Interviewer: The target is a bacterial Knr4/Smi1-like domain-containing protein: MIFDLITTSNILEKGDLESLDNYVFENGKGFPVSYKNFVKKYGYGLSCELFIIYIPMKEYGDSFFIRSKEIISTYQDVLDNEEELWFDLGLNVKHDKLKYLIPFSISENGDYLFWDISTENKNEYDIYITDFRGVAFTKVANNLYELFDKITSNKNFKKALHYNETNLPKLFKPLKQKTLTNKI

The starting design is a 67-residue minibinder: MTEEEFLKEVVSKLAEAIDIVSELIELNAKNSNDKKIKKALYIIRFYLIFAYIAFGFKLDRVIQDKD

The predicted pose of the binder on its target:
């Protein structure tokens, strides 16, 4: 399988490839193969005019390690304050699963993408999307190849992006490391 | 006001609102610790943090689009 996004410029920031290849989650496994291949081909940028797929960039503000932690902490705050809050916010996954949910992307609409690392199969993890409020987790793909195929398909995009009127363009806009806003 | 200046102000105001709600959570906990009030305040803070992250994303993109 291959990615077929067309880059809008030639200068790509691939980030920390050593961490990409060597980082290990609590399940004893690394980043999924489709994601590694995506990062090695494209790097840091805006995918399909909608998603930033966070990549390892050490302590840069948009690094996977910074942003994933930032996103998960909002859910940990709810978990620390009881199951009733989890239910009232309409979080449709069990709160004890949160330790297996790894955020790796945000959209311009506020959707998050998560891996569920408890679902490891052939070096891939199931991918979930939240709605534009950060809740209502829905499984959308088994790997990043399937995700990009689905969201760019005029036939299938509503299965992942039900608020969108059209499928997304097959584009990748490279970004450069610049000063960013402070994290929470 | 530039778009960057506007987004910086929005992000700043959201951070202030989050701090205020956090203070209200503590105030309720030290007094009646009413469960309905606690729940409402936590829900408000969750969505304020969500908005803070979303506007931070927009601000970051505006900063990165400058040459």

Where do they meet?

Designer: The binder's second helix lies across the target's helical residues from R67 to L89, strand residues including I52, I106 and Y112, and the loop around R133. It also reaches the target's C-terminal stretch, K173 to I184. Every structure and change in binding here comes from prediction rather than measurement.

Interviewer: What does F46L do to the binder?

Designer: Predicted affinity decreases. F46 nestles among target T74, Y75, V78, L89 and V135, whereas leucine reaches only V78 and L89. The smaller side chain probably underfills this largely hydrophobic pocket. The starting design remains the incumbent, the best so far, on which the next variant is built.

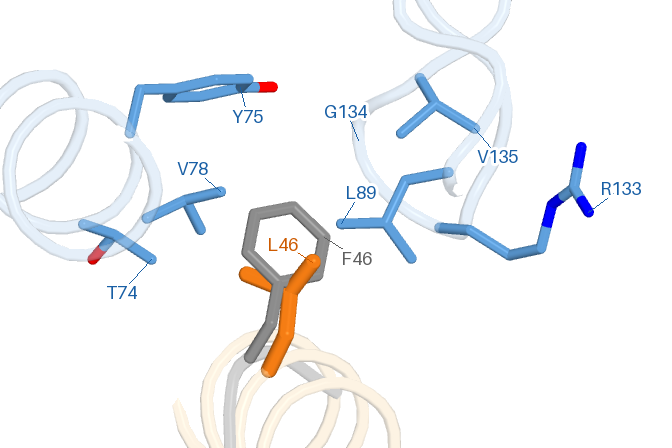
Binder F46L beside target Y75, V78, L89 and V135, with the old side chain gray, the new one orange and target residues blue. Here and below, any dashes link polar atoms that lie close in one sampled model; the text goes by what most predictions agree on, which may be fewer bonds.

Interviewer: And F50Q, a turn along the helix?

Designer: That is predicted to be beneficial. Phenylalanine rests against target G110, Y112 and the loop from F132 to G134. Glutamine still touches Y112 and R133 and adds hydrogen bonds to target T74 and Y112, suggesting that their hydroxyls favor a neutral polar partner. F50Q is carried forward in the new incumbent.

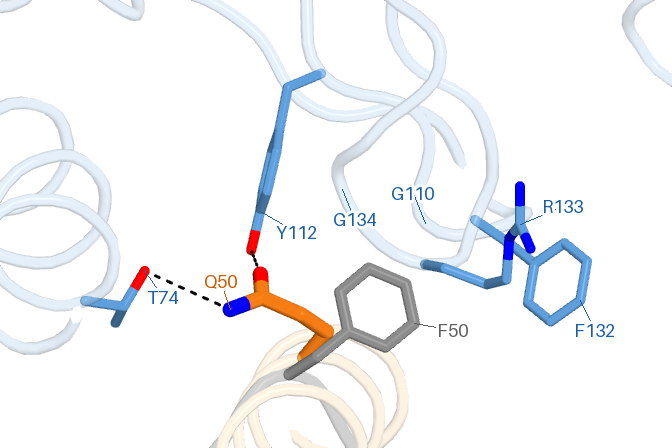
Binder F50Q with target T74, Y112, F132 and R133.

Interviewer: What about F46Y together with F57E?

Designer: The pair is predicted to be harmful. Y46 hydrogen-bonds to the backbone of target R133 but loses T74 and Y75. E57 keeps target I106, gives up I52, S107 and E108, and brings a negative charge near target D62. Either replacement could be responsible.

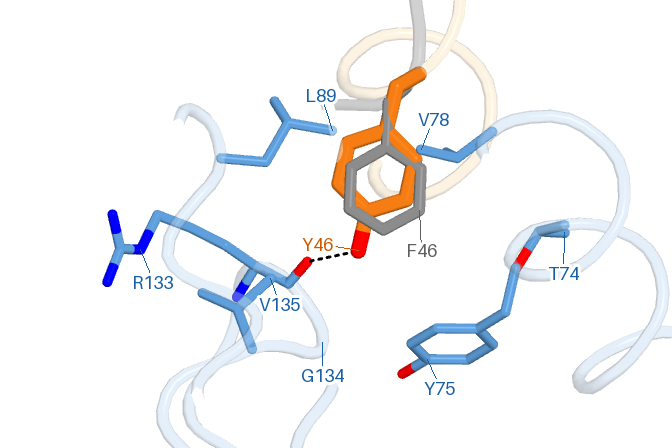
Binder F46Y with target T74, Y75, V78 and R133.

Interviewer: How does the variant with Q50R and K58R fare?

Designer: Its predicted affinity falls. R50 keeps the hydrogen bond to target T74 but loses the one to Y112, and R58 lacks lysine's bond to the backbone of target E108. Both losses plausibly matter, though their effects cannot be separated.

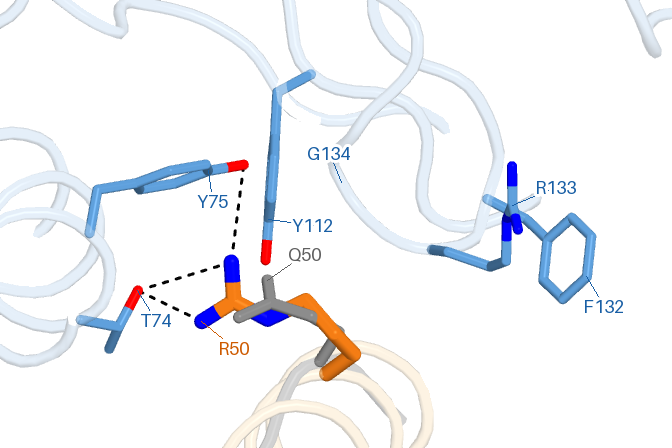
Binder Q50R with target T74, Y112 and R133.

Interviewer: Suppose I53V comes with D60N.

Designer: That is predicted to be strongly deleterious. Valine still touches target Y112. N60 exchanges a salt bridge with target R67 for hydrogen bonds to Y44 and D62, while binder R61 loses its contacts with target I52 and D62. The local network shifts, but that does not clearly explain so large a drop.

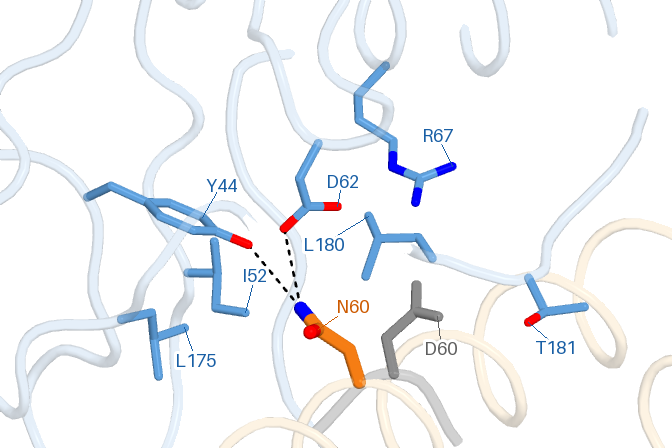
Binder D60N with target Y44, D62, R67 and L180.

Interviewer: What happens with I53H alone?

Designer: Predicted affinity goes down. Isoleucine leans on target Y112; histidine hydrogen-bonds to it and meets target E70 and I71. Partly burying a polar ring may cost more than the new bond returns.

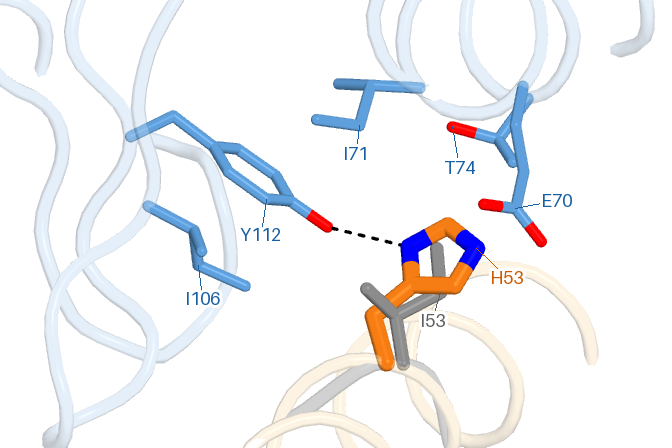
Binder I53H with target E70, I71 and Y112.

Interviewer: And I43L with R61K?

Designer: Together they are predicted to be neutral, so the incumbent stays. Leucine covers target L85 and L89 just as isoleucine does. K61 leaves target I52, L175 and D62 and forms a salt bridge with E108, so one acidic partner may substitute for another.

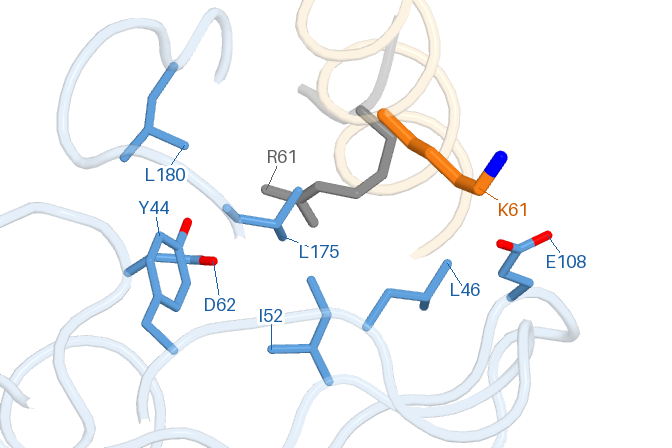
Binder R61K with target I52, D62, E108 and L175.

Interviewer: What does R45K do?

Designer: It is predicted to be harmless, though no improvement. Arginine forms a salt bridge with target D77, while lysine finds no lasting partner. That bridge apparently contributes little, as is common for charge pairs exposed to water.

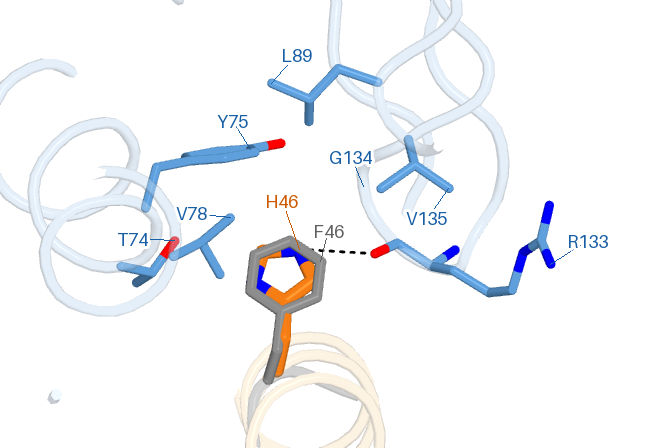
Binder R45K with target D77.

Interviewer: How about F46H and L59V?

Designer: This variant is predicted to be deleterious. H46 keeps target Y75 and V78 and bonds to the R133 backbone, but loses T74, L89 and V135. Binder K39 also loses its bridge to target D88. Position 59 only grazes target T181 with either side chain, so poorer filling of the pocket at 46 is the likelier cause.

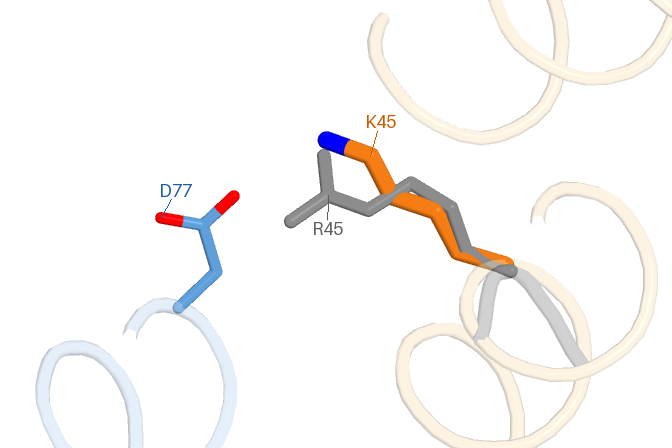
Binder F46H with target Y75, V78, L89 and R133.

Interviewer: What comes of K58L with I63M?

Designer: A decrease in predicted affinity. Leucine cannot make lysine's hydrogen bond to the backbone of target E108, and methionine gives up target T181 for a glancing contact with K178. Binder R61 also swaps target D62 for E108 and comes near the like charge of target K173. No single cause is isolated.

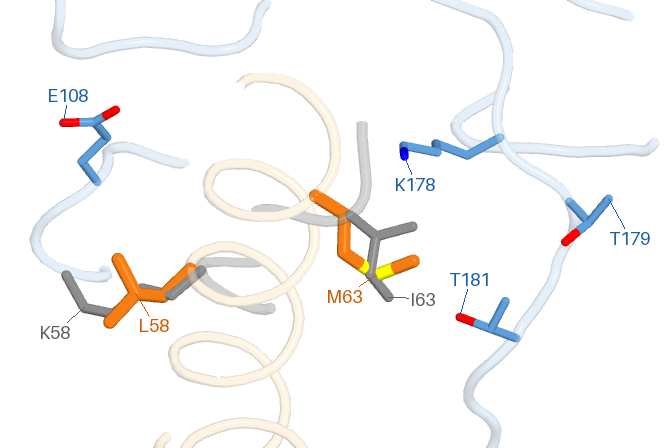
Binder K58L and I63M with target E108, K178 and T181.

Interviewer: And K39A combined with I43L?

Designer: The combination is predicted to be harmful. Alanine touches target N81, E84 and L85 but forfeits the salt bridge to D88. L43 adds target V78 and F87, yet binder F46 and Y47 both lose target L89. Since I43L also appears in a neutral variant, suspicion falls more on K39A.

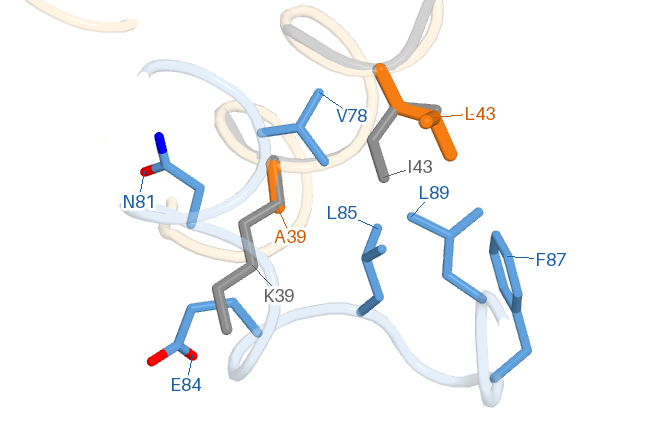
Binder K39A and I43L with target N81, E84, L85 and L89, the old binder superimposed on the new pose.

Interviewer: What about I49Y with I63M?

Designer: Predicted affinity increases. Tyrosine keeps the contact with target T74 and extends to I184, at the end of the target chain. M63 leaves target T181 and only brushes T179, while binder I53 gains target E70 and I71. A larger ring spanning the target's helix and tail is a plausible explanation, but neither replacement is seen alone. Both join F50Q in the incumbent.

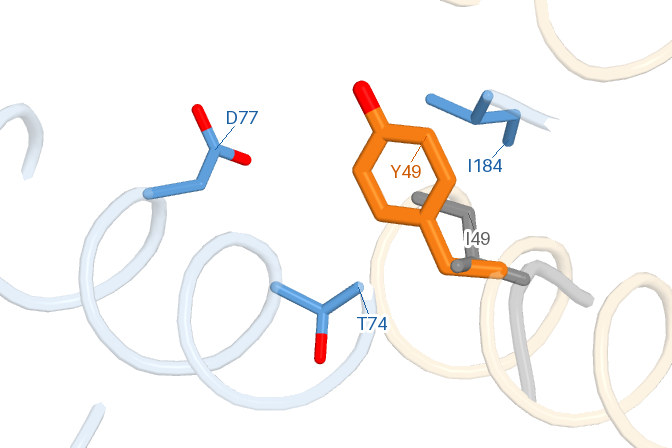
Binder I49Y with target T74, D77 and I184.

Interviewer: From there, what do R45F and Q50R do?

Designer: They are predicted to be severely harmful. The incumbent's R45 pairs with target D77, and its Q50 bonds to target T74 and Y112. The variant cannot be placed reliably on the target, so there are no trustworthy new contacts to explain the loss.

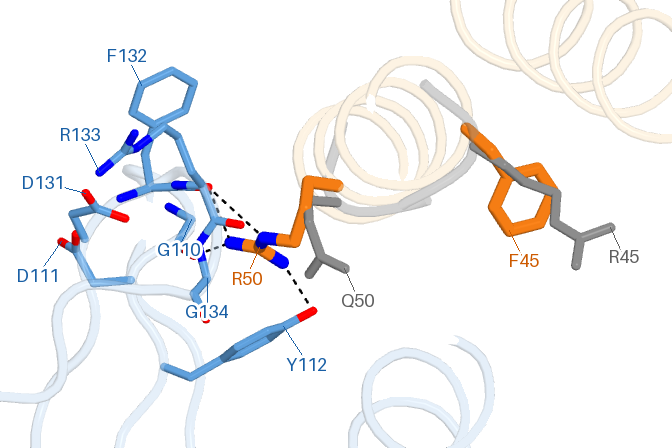
Binder Q50R and R45F with target Y112, F132 and R133.

Interviewer: How does D60I turn out?

Designer: Predicted affinity is essentially unchanged, and the incumbent stands. Isoleucine keeps target L180 but loses the salt bridge to R67 and the hydrogen bonds to T181. It also removes a negative charge near target D62, and that relief may offset the losses.

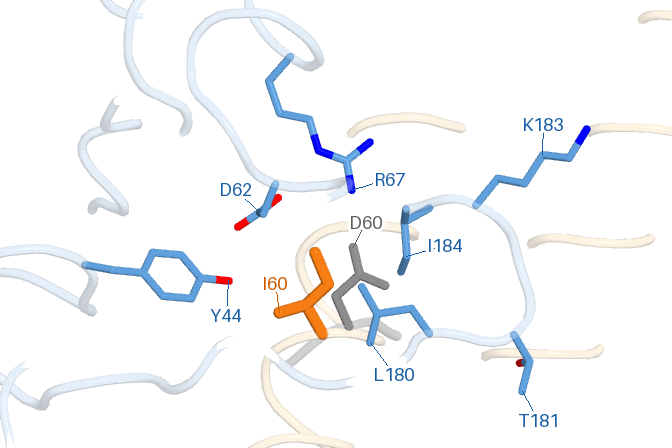
Binder D60I with target D62, R67, L180 and T181.

Interviewer: And D60N paired with D65E?

Designer: That is predicted to be neutral and is not kept. N60 only skims target D62, R67 and T181, and E65 loses the salt bridge to target K173. These polar contacts seem dispensable. This also points toward I53V in the earlier large drop with D60N, although the incumbent differs between those comparisons.

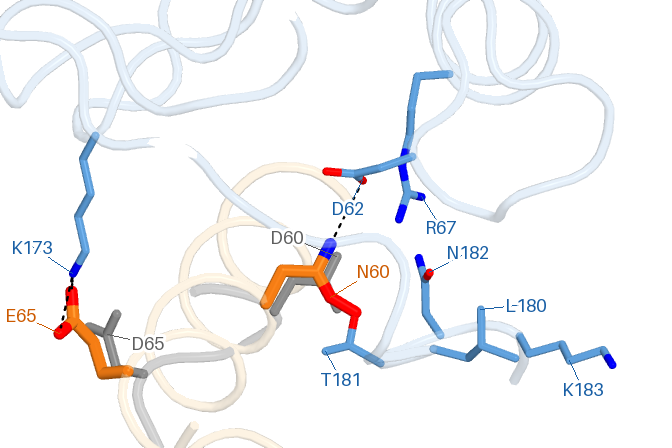
Binder D60N and D65E with target D62, R67, K173 and T181.

Interviewer: What does I53H do on this incumbent?

Designer: It is again predicted to be deleterious. Isoleucine now contacts target E70, I71 and Y112. Histidine keeps E70 and I71 and hydrogen-bonds to Y112, while binder K38 loses its bridge to target E82. The same result in both backgrounds suggests that this spot prefers a nonpolar side chain.

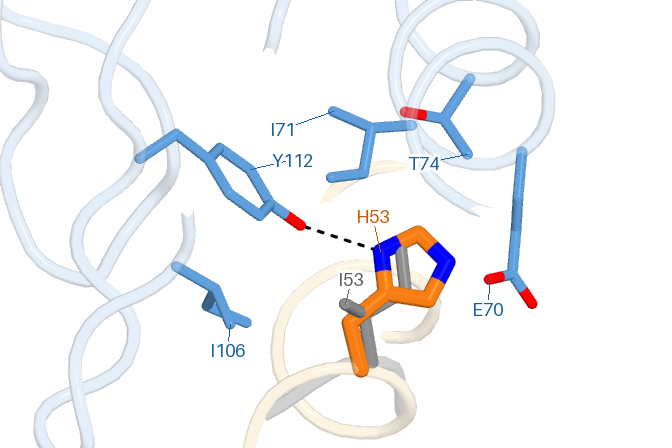
Binder I53H with target E70, I71, I106 and Y112.

Interviewer: What about I43L with Y47D?

Designer: The pair is predicted to be harmless, without displacing the incumbent. L43 keeps target L89 but loses L85. Y47 lies against target L89 and R133, whereas aspartate forms a salt bridge with R133, which may compensate for the lost packing.

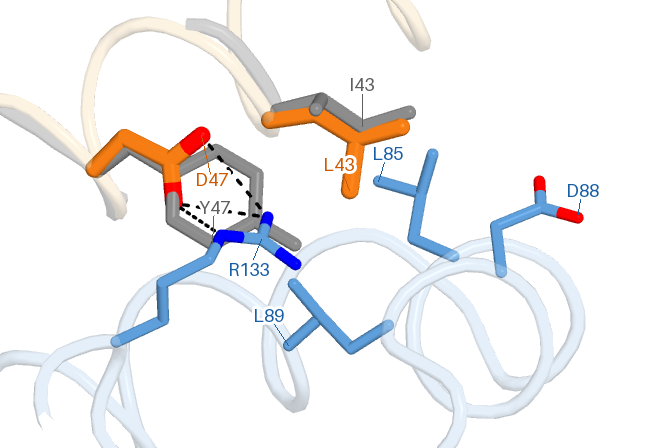
Binder I43L and Y47D with target L85, L89 and R133.

Interviewer: Which design is best overall?

Designer: The one carrying F50Q, I49Y and I63M, whose predicted binding is far better than the starting design's: MTEEEFLKEVVSKLAEAIDIVSELIELNAKNSNDKKIKKALYIIRFYLYQAYIAFGFKLDRVMQDKD

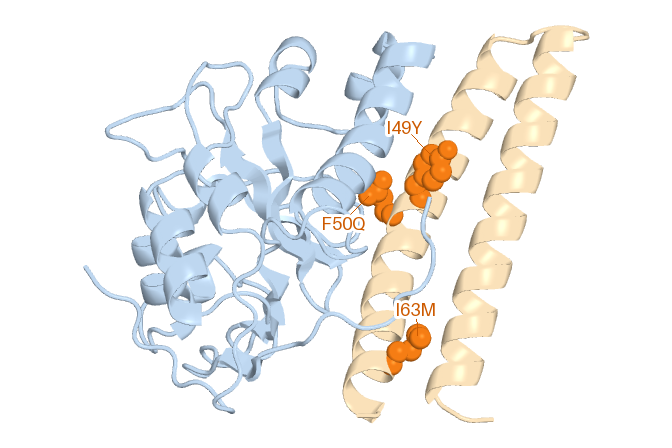
The whole final complex, with the target pale blue, the binder pale orange and the side chains of Y49, Q50 and M63 as orange spheres.

Interviewer: So what does this target want from a binder?

Designer: The predictions favor a helix with a well-fitted nonpolar face and a carefully placed polar group. Binder position 46 suits phenylalanine, filling the pocket around target Y75, V78, L89 and V135, and position 53 suits isoleucine against target I71 and Y112. Between them, glutamine at 50 satisfies the hydroxyls of target T74 and Y112.

Paired replacements give less certain support to tyrosine at binder position 49 reaching target I184, phenylalanine at 57 over target I52 and I106, and lysines at 39 and 58 for target D88 and the E108 backbone. Methionine at 63 has no demonstrated benefit of its own. Binder positions 43, 47, 60, 61 and 65 appear more forgiving, and 45 accepts lysine.

The predictions argue against smaller or more polar side chains at 46, histidine and probably valine at 53, and probably arginine at 50. At 46 and 53 especially, they favor keeping the hydrophobic fit over gaining a hydrogen bond.